# Designing an antibody Fv against a cupin domain

A tryptophan set in a β-strand marked this binding site, which also offered small hydrophobic side chains, three arginines, a lysine and several acidic residues. The target was an (S)-ureidoglycine aminohydrolase cupin domain-containing protein from Pseudomonadota.

Target sequence: MTMPIFNISDDVDLVPAMPAEGRDGGSYRRQIWQDDVENGTIVAVWMAEPGIYNYAGRDLEETFVVVEGEALYSQADADPVKIGPGSIVSIAKGVPSRLEILSSFRKLATVIPKP

Starting Fv: VH: EVQLVESGGGLVQPGGSLRLSCAASGFTASGYYINWVRQAPGKGLEWVGEIKAKVQGDTTHYAESVKGRFTISRDDSKNSLYLQMNSLKTEDTAVYYCARLNYDDDDVFEPPTGFDPWGQGTTVTVSS VL: DIVMTQTPLSLSVTPGQPASISCKSSQSLKRFYGITLLNWVLQKPGQSPQRLIYEASTRSSGVPDRFSGSGSGTDFTLKISRVEAEDVGVYYCMQLLKPATFGQGTKLEIK

Predicted structure:
Amino acid sequence: MTMPIFNISDDVDLVPAMPAEGRDGGSYRRQIWQDDVENGTIVAVWMAEPGIYNYAGRDLEETFVVVEGEALYSQADADPVKIGPGSIVSIAKGVPSRLEILSSFRKLATVIPKP
Amino acid sequence: EVQLVESGGGLVQPGGSLRLSCAASGFTASGYYINWVRQAPGKGLEWVGEIKAKVQGDTTHYAESVKGRFTISRDDSKNSLYLQMNSLKTEDTAVYYCARLNYDDDDVFEPPTGFDPWGQGTTVTVSS
Amino acid sequence: DIVMTQTPLSLSVTPGQPASISCKSSQSLKRFYGITLLNWVLQKPGQSPQRLIYEASTRSSGVPDRFSGSGSGTDFTLKISRVEAEDVGVYYCMQLLKPATFGQGTKLEIK
Repeated sequence: MTMPIFNISDDVDLVPAMPAEGRDGGSYRRQIWQDDVENGTIVAVWMAEPGIYNYAGRDLEETFVVVEGEALYSQADADPVKIGPGSIVSIAKGVPSRLEILSSFRKLATVIPKP
Repeated sequence: EVQLVESGGGLVQPGGSLRLSCAASGFTASGYYINWVRQAPGKGLEWVGEIKAKVQGDTTHYAESVKGRFTISRDDSKNSLYLQMNSLKTEDTAVYYCARLNYDDDDVFEPPTGFDPWGQGTTVTVSS
Repeated sequence: DIVMTQTPLSLSVTPGQPASISCKSSQSLKRFYGITLLNWVLQKPGQSPQRLIYEASTRSSGVPDRFSGSGSGTDFTLKISRVEAEDVGVYYCMQLLKPATFGQGTKLEIK
């Protein structure tokens, strides 16, 4: 029986992300929901150990809510802002961002593709 | 320093078999996709196959030219990969490289960024 | 399979002069919300291949800034602003959208 209900803090098995350029792991994700179309909407849980995570501007919008942990967050050249549980962040299409994860961190992210 | 070193190349007759090794150092091979790429004498580069990372299920994929004849495997205890080549043909004559696939850092997807490092290569000659 | 076509196949350049290599793919290499899955690889004489550029325009660590990549979709260019003797070798473009395929290679020589 497939039910589209997930508990973000419970026994969700997160898959280790592939190692990135210059980093051997440190983040985990599970796509909870993705449309069947190419470049469709994604809903995902992302978890990270302390460290710096940089994201280039992409042809997508992302909105995420922090569930656990704290980070220093910045977009483009703006000054970093501390975020924690309950913080809601919106990342506009094409905007680069930086997350400095300060403690074991978990977020729910929704990606909406834009033309 | 991350390295890949191939070995096991040699001269073999058509229809024969050969096993190549790829020893990894400076990183854990099971955490990466490892690819085999070959280069026939005087020719360009040709992808042969890949083995996915352990967390991705160790699945393998092969070029049509070698499917059913070549098998990639990994031995985690030796941090090494193998290319078992059976039913060898003269057109399999090449230098064989192993190469590590890398990815970019993203929170919802993982774009591949290419092969780095490459091994030094090992030569296989299939001749009567 | 995605076919990668390079031009020219051979290039002879006077030291200090620019060089340009074109690569065309049989289908768009844009995926992951606009990321371009195109590499440039250099094989120097007697050596194994080495990654030069990834994501069409990002230089690998240690690659001099005289190398630059551009393009998106199906048309890509590698430029060397001032060719040096150590730049000799064969340059390949390579796609990563599907199992890797390579262009035919462009041999760069010094006049």

All structures and binding effects described here were computed, and none was measured. Binder residues carry H: or L: for the heavy or light chain, while target residues have no prefix. Numbering is sequential along each chain and follows no antibody scheme. Each step modified the incumbent, the best design up to that point.

## Step 1: H:D104R

H:D104, in CDR-H3, formed a salt bridge with R58. Grafting H:D104R onto the starting design greatly improved its predicted grip, making it the incumbent. The arginine only grazed A20 and E21, but H:D105, H:D107 and H:V108 gained hydrogen bonds to Y55, W46 and R29, respectively. Replacing one of four consecutive aspartates may have eased repulsion within the loop and let it settle.

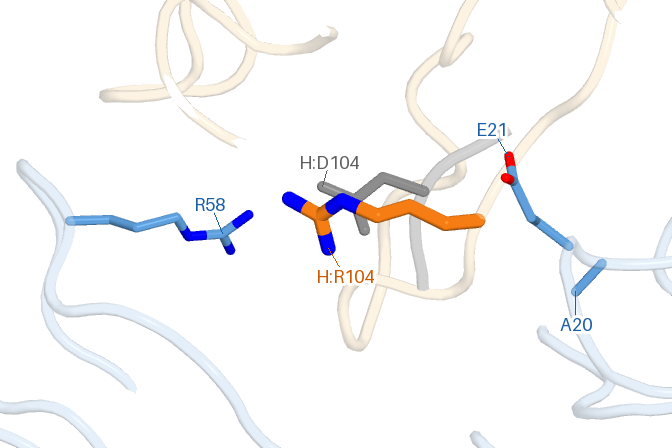
H:D104R is shown with A20, E21 and R58, with the old side chain gray, the new one orange and target residues blue. In every panel, a dashed line is a polar contact in that particular model; the text follows the consensus of the predictions, so the two can differ.

## Step 2: H:Q56R

H:Q56, in CDR-H2, had no consistent target contact. After H:Q56R, predicted affinity roughly held, and the incumbent stayed. The arginine lay against M18 and hydrogen-bonded to the P16 backbone, gains perhaps offset by the cost of ordering a flexible side chain.

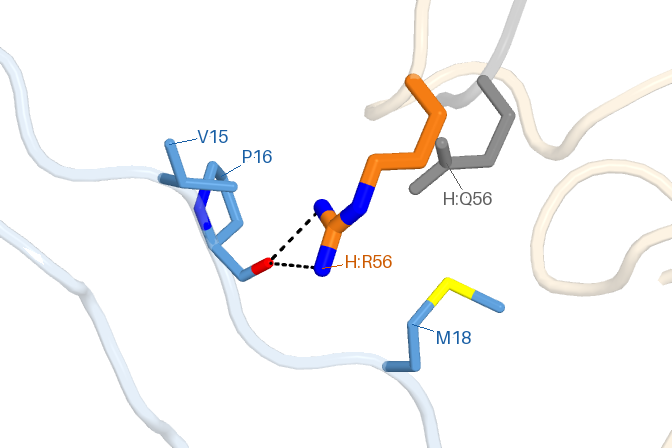
H:Q56R is shown with V15, P16 and M18.

## Step 3: H:V108F

H:V108, in CDR-H3, touched A44 and V111 and made a backbone hydrogen bond to R29. With H:V108F, the target was predicted to be held more tightly, and the substitution was kept. The ring reached I42, A44, W46, K107, A109 and V111, probably filling hydrophobic space that valine had left open.

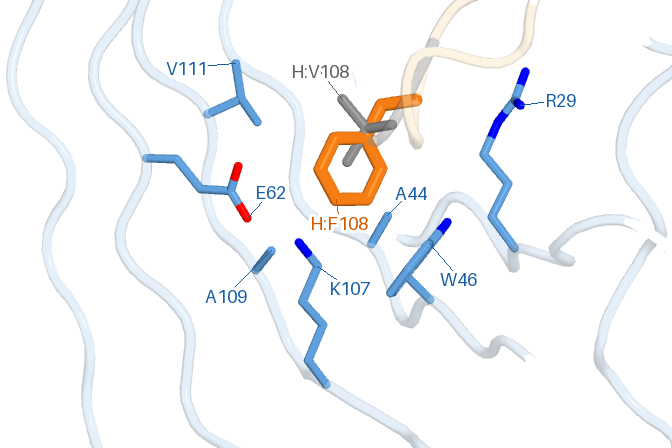
H:V108F is shown with A44, W46, K107, A109 and V111.

## Step 4: H:F109N

The neighboring H:F109 rested against L60. The binder with H:F109N was a far weaker predicted hit than the incumbent and was dropped. Asparagine found no lasting contact and the binding geometry shifted, suggesting that the ring's hydrophobic contact had helped position the loop.

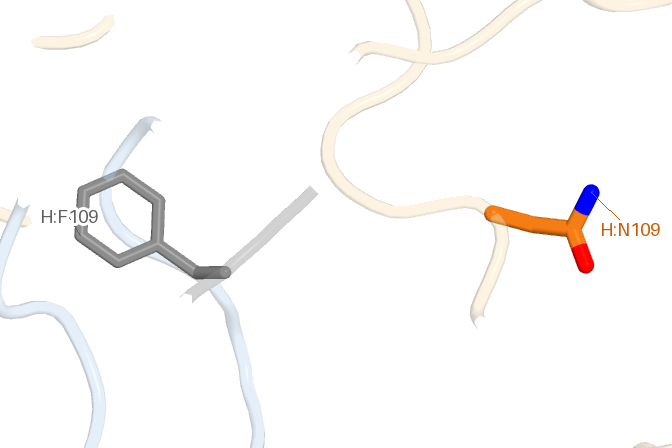
H:F109N is shown with the earlier binder superimposed on the variant's pose.

## Step 5: L:Y33D

L:Y33, in CDR-L1, touched N39, I42, L60, V111 and P113 and hydrogen-bonded to the backbones of G40 and D59. Predicted binding with L:Y33D worsened sharply, so tyrosine stayed. Of those contacts, only the main-chain bond to D59 survived. A short, charged side chain presumably could not cover this largely nonpolar patch.

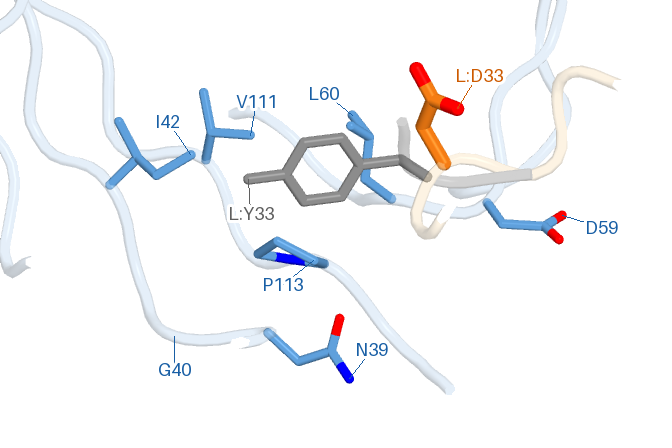
L:Y33D is shown with N39, G40, I42, D59, L60, V111 and P113.

## Step 6: H:G31K, H:E110D and L:I35F

H:G31 in CDR-H1 grazed P19, H:E110 in CDR-H3 formed a salt bridge with R29, and L:I35 in CDR-L1 touched R58. What these substitutions did was boost predicted binding, and all three were carried forward. Lysine packed against P19, aspartate kept the R29 bridge while touching M18, and phenylalanine lay against R58. Closer packing may have helped, but no single substitution could be credited.

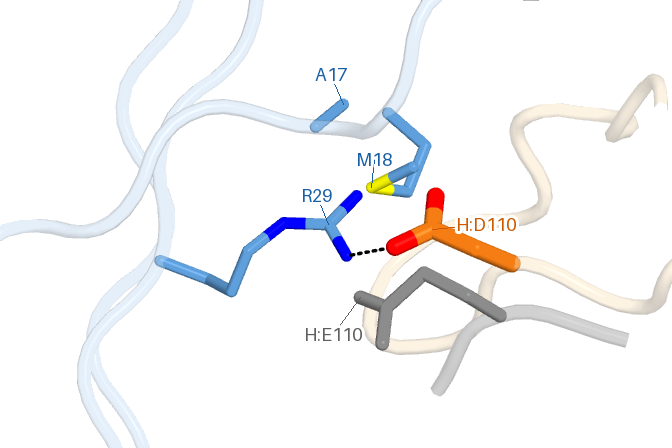
H:E110D is shown with A17, M18 and R29.

## Step 7: H:D105S, L:F32I and L:Y33R

H:D105, in CDR-H3, formed salt bridges with R23 and R29 and hydrogen-bonded to S27. In CDR-L1, L:F32 touched N39 and L:Y33 covered the patch around L60. Grafting these substitutions onto the incumbent greatly loosened its predicted grip, and they were discarded. The variant could not be placed reliably, so its contacts offered no explanation. Losing the tyrosine was a plausible contributor, given step 5.

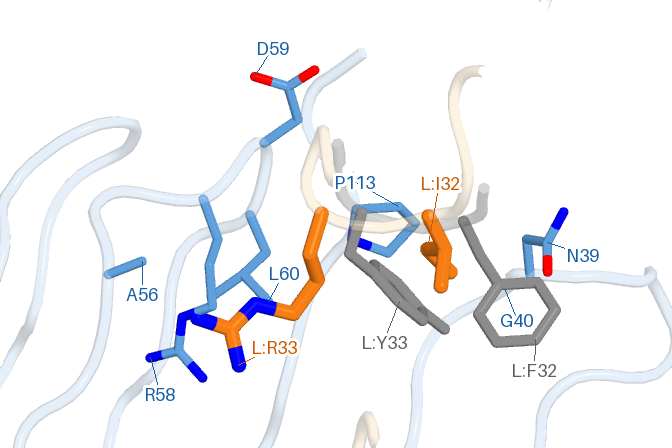
L:Y33R and L:F32I are overlaid on the earlier design's pose, with N39, G40, R58, D59, L60 and P113.

## Step 8: H:D106L

H:D106, in CDR-H3, touched Y55, hydrogen-bonded to the A56 backbone and formed a salt bridge with R58. As a result of H:D106L, predicted affinity decreased, so aspartate stayed. Leucine merely lay against R58, apparently a poor exchange for the polar interactions.

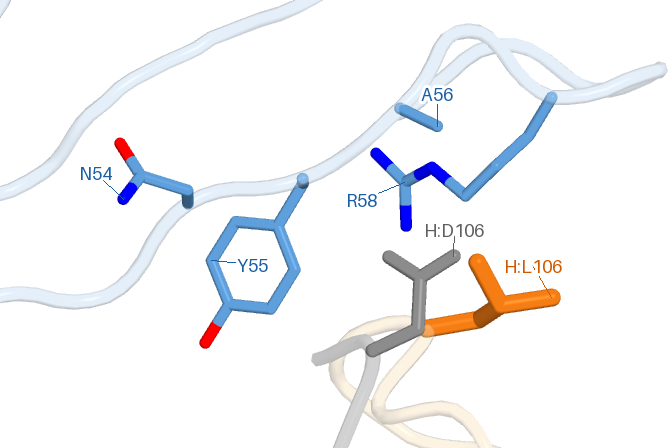
H:D106L is shown with N54, Y55, A56 and R58.

## Step 9: H:Y103M

H:Y103, in CDR-H3, touched M18 and shared a main-chain hydrogen bond with E21. Had H:Y103M been adopted, the target would have been held more weakly, by prediction. Methionine preserved both interactions, so the local contacts did not explain the decline, although H:D106 lost its contacts with Y55 and A56.

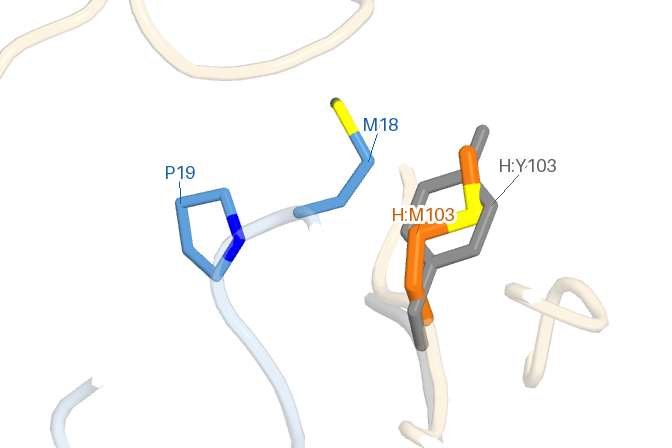
H:Y103M is shown with M18 and P19.

## Step 10: L:Y33K

L:Y33 still touched N39, I42, L60 and P113 and bonded to the G40 and D59 backbones. The binder with L:Y33K was a much weaker predicted hit and was set aside. Lysine retained only the L60 contact and the D59 bond. Since both charges fared badly here, the likely cause was the loss of tyrosine's broad ring and its bond to G40.

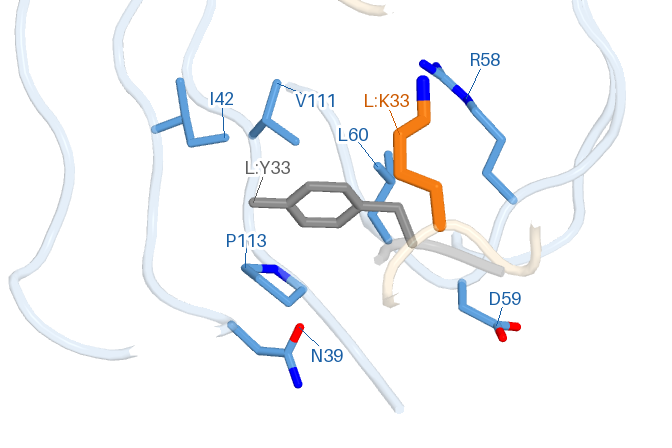
L:Y33K is shown with N39, I42, D59, L60 and P113.

## Step 11: L:F32Y

L:F32 rested against N39. Predicted binding with L:F32Y held about level, leaving the incumbent in place. Tyrosine kept that contact and added packing and a hydrogen bond with E38. The new bond may simply have replaced one with water.

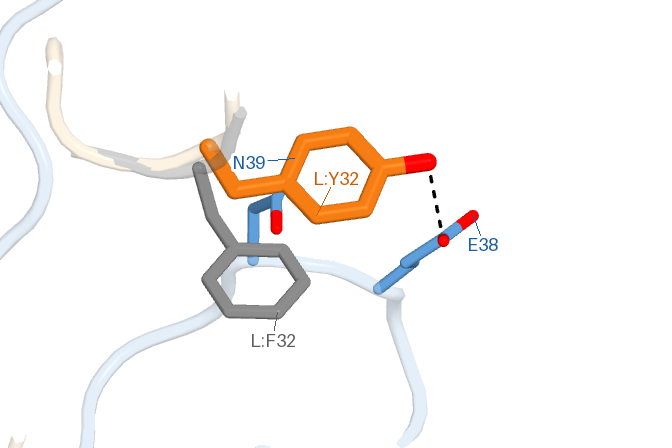
L:F32Y is shown with E38 and N39.

## Step 12: H:F108W

H:F108 sat among R29, A44, V45, W46, K107, A109 and V111. What H:F108W did was reduce predicted binding severely, so phenylalanine stayed. Tryptophan kept most of these contacts and hydrogen-bonded to E62, but H:D105 lost its R29 salt bridge and H:D106 lost Y55 and A56. The larger ring may have overfilled the pocket and displaced the loop.

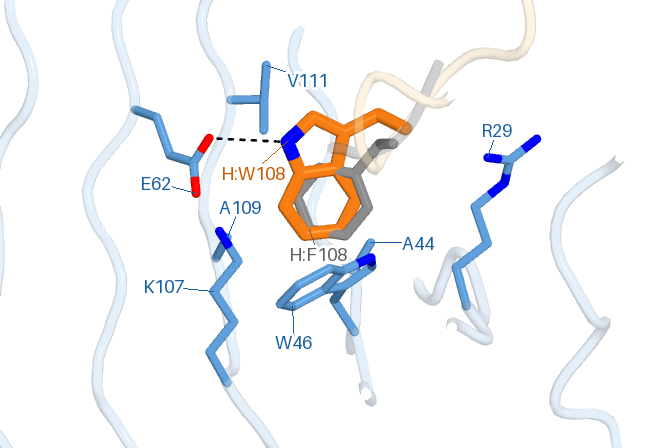
H:F108W is shown with R29, A44, W46, E62, K107, A109 and V111.

## Step 13: H:D107T, L:F32Y and L:F35Y

H:D107, in CDR-H3, formed salt bridges with R58 and K107, touched Y55 and made backbone hydrogen bonds to R29 and W46, while lying near the like-charged E62. L:F32 touched N39, and L:F35 touched R58. Grafting on the three substitutions greatly loosened the predicted grip, and none was kept.

Threonine hydrogen-bonded to Y55 and K107 but lacked both salt bridges. L:Y32 only brushed V37 and E38, and L:Y35 remained on R58. Because L:F32Y alone had been neutral, suspicion fell on the lost charge or on L:F35Y, which this step could not separate.

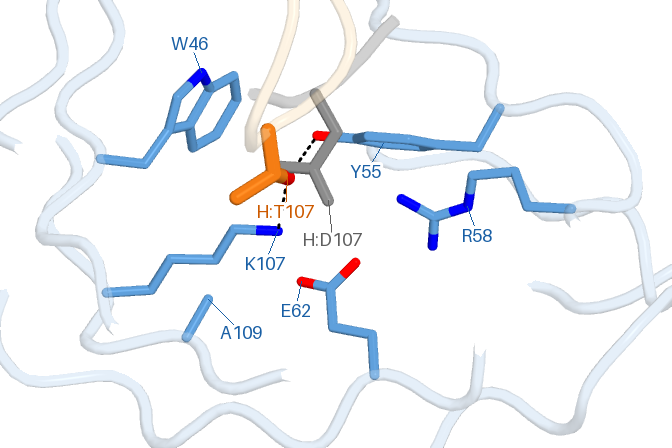
H:D107T is shown with W46, Y55, R58, E62, K107 and A109.

## Step 14: H:K31E

H:K31 lay against P19. As a result of H:K31E, computed affinity decreased, and lysine was retained. Glutamate still touched P19, so packing there did not explain the result. An added negative charge may have been unwelcome near the target loop bearing E21 and D24.

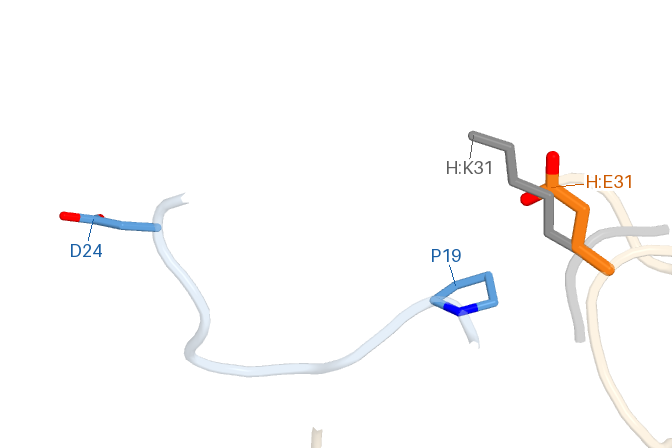
H:K31E is shown with P19 and D24.

## Step 15: H:D58Y, H:N102L and H:D107G

H:D58, in CDR-H2, had no stable target contact. In CDR-H3, H:N102 touched E21 and H:D107 paired with R58 and K107. Had this trio been adopted, the predicted hold on the target would have been weaker. Tyrosine found no partner, leucine still touched E21, and glycine kept only the backbone bond to R29. The lost salt bridges were again a plausible cause, though not an isolated one.

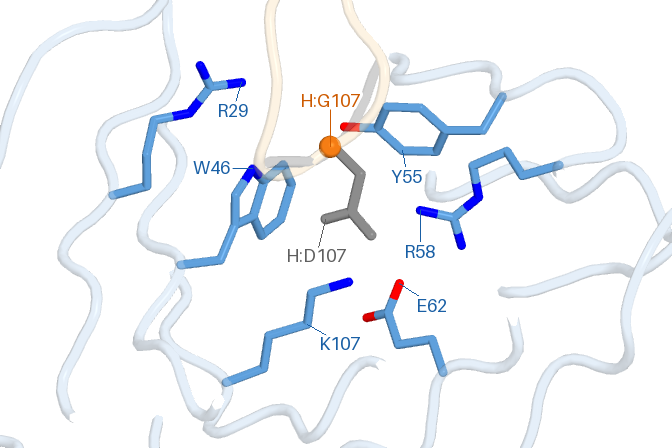
H:D107G is shown with R29, W46, Y55, R58, E62 and K107.

## Step 16: H:D110K

H:D110 touched M18 and formed a salt bridge with R29. The binder with H:D110K was a far weaker predicted hit and was rejected. Lysine lost both interactions and placed a positive charge beside R29, probably turning attraction into repulsion.

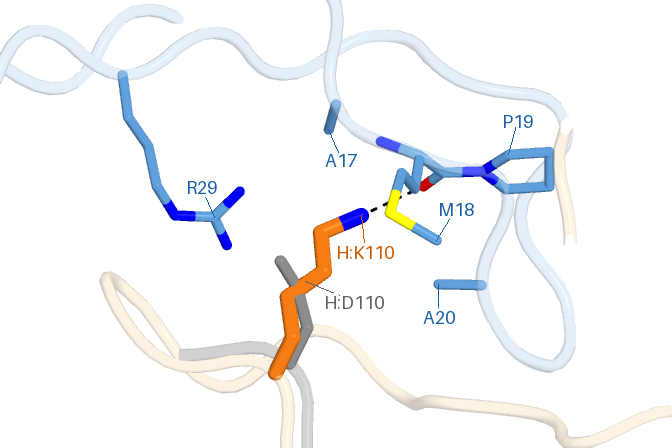
H:D110K is shown with A17, M18, P19, A20 and R29.

## The resulting design

The best design was the incumbent from step 6, carrying H:G31K, H:D104R, H:V108F, H:E110D and L:I35F. It was predicted to bind far better than the starting Fv, and its interface was modelled with confidence.

Final Fv: VH: EVQLVESGGGLVQPGGSLRLSCAASGFTASKYYINWVRQAPGKGLEWVGEIKAKVQGDTTHYAESVKGRFTISRDDSKNSLYLQMNSLKTEDTAVYYCARLNYRDDDFFDPPTGFDPWGQGTTVTVSS VL: DIVMTQTPLSLSVTPGQPASISCKSSQSLKRFYGFTLLNWVLQKPGQSPQRLIYEASTRSSGVPDRFSGSGSGTDFTLKISRVEAEDVGVYYCMQLLKPATFGQGTKLEIK

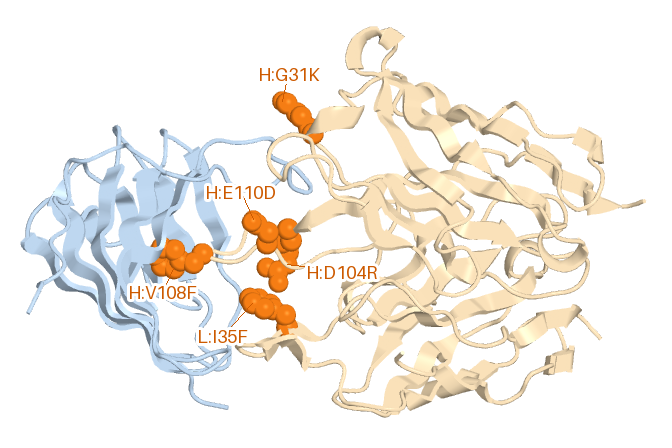
The final complex is shown with the target pale blue, the binder pale orange and side chains that differ from the start as orange spheres.

## What this target wanted

The predictions favored aromatic side chains on the target's hydrophobic surfaces. Phenylalanine at H:108 suited the pocket around A44, W46 and V111 better than valine or tryptophan. H:F109 and L:Y33 covered I42 and L60, with the tyrosine also bonding to G40.

Around these rings, the predictions favored acids facing the target's basic residues: H:D106 at R58 and H:D110 at R29. H:D105 at R23 and R29 and H:D107 at R58 and K107 fitted this pattern, although they were changed only alongside other residues. Acid was not preferred everywhere, since arginine beat aspartate at H:104 and lysine beat glutamate at H:31, both near the loop bearing E21. At H:103, tyrosine was preferred to methionine.

The changes to avoid, by these predictions, were a charged residue at L:33, a small polar one at H:109, an oversized ring at H:108, and loss of the negative charge at H:106 or H:110. Extra hydrogen bonds from H:56 or L:32 brought no clear predicted gain.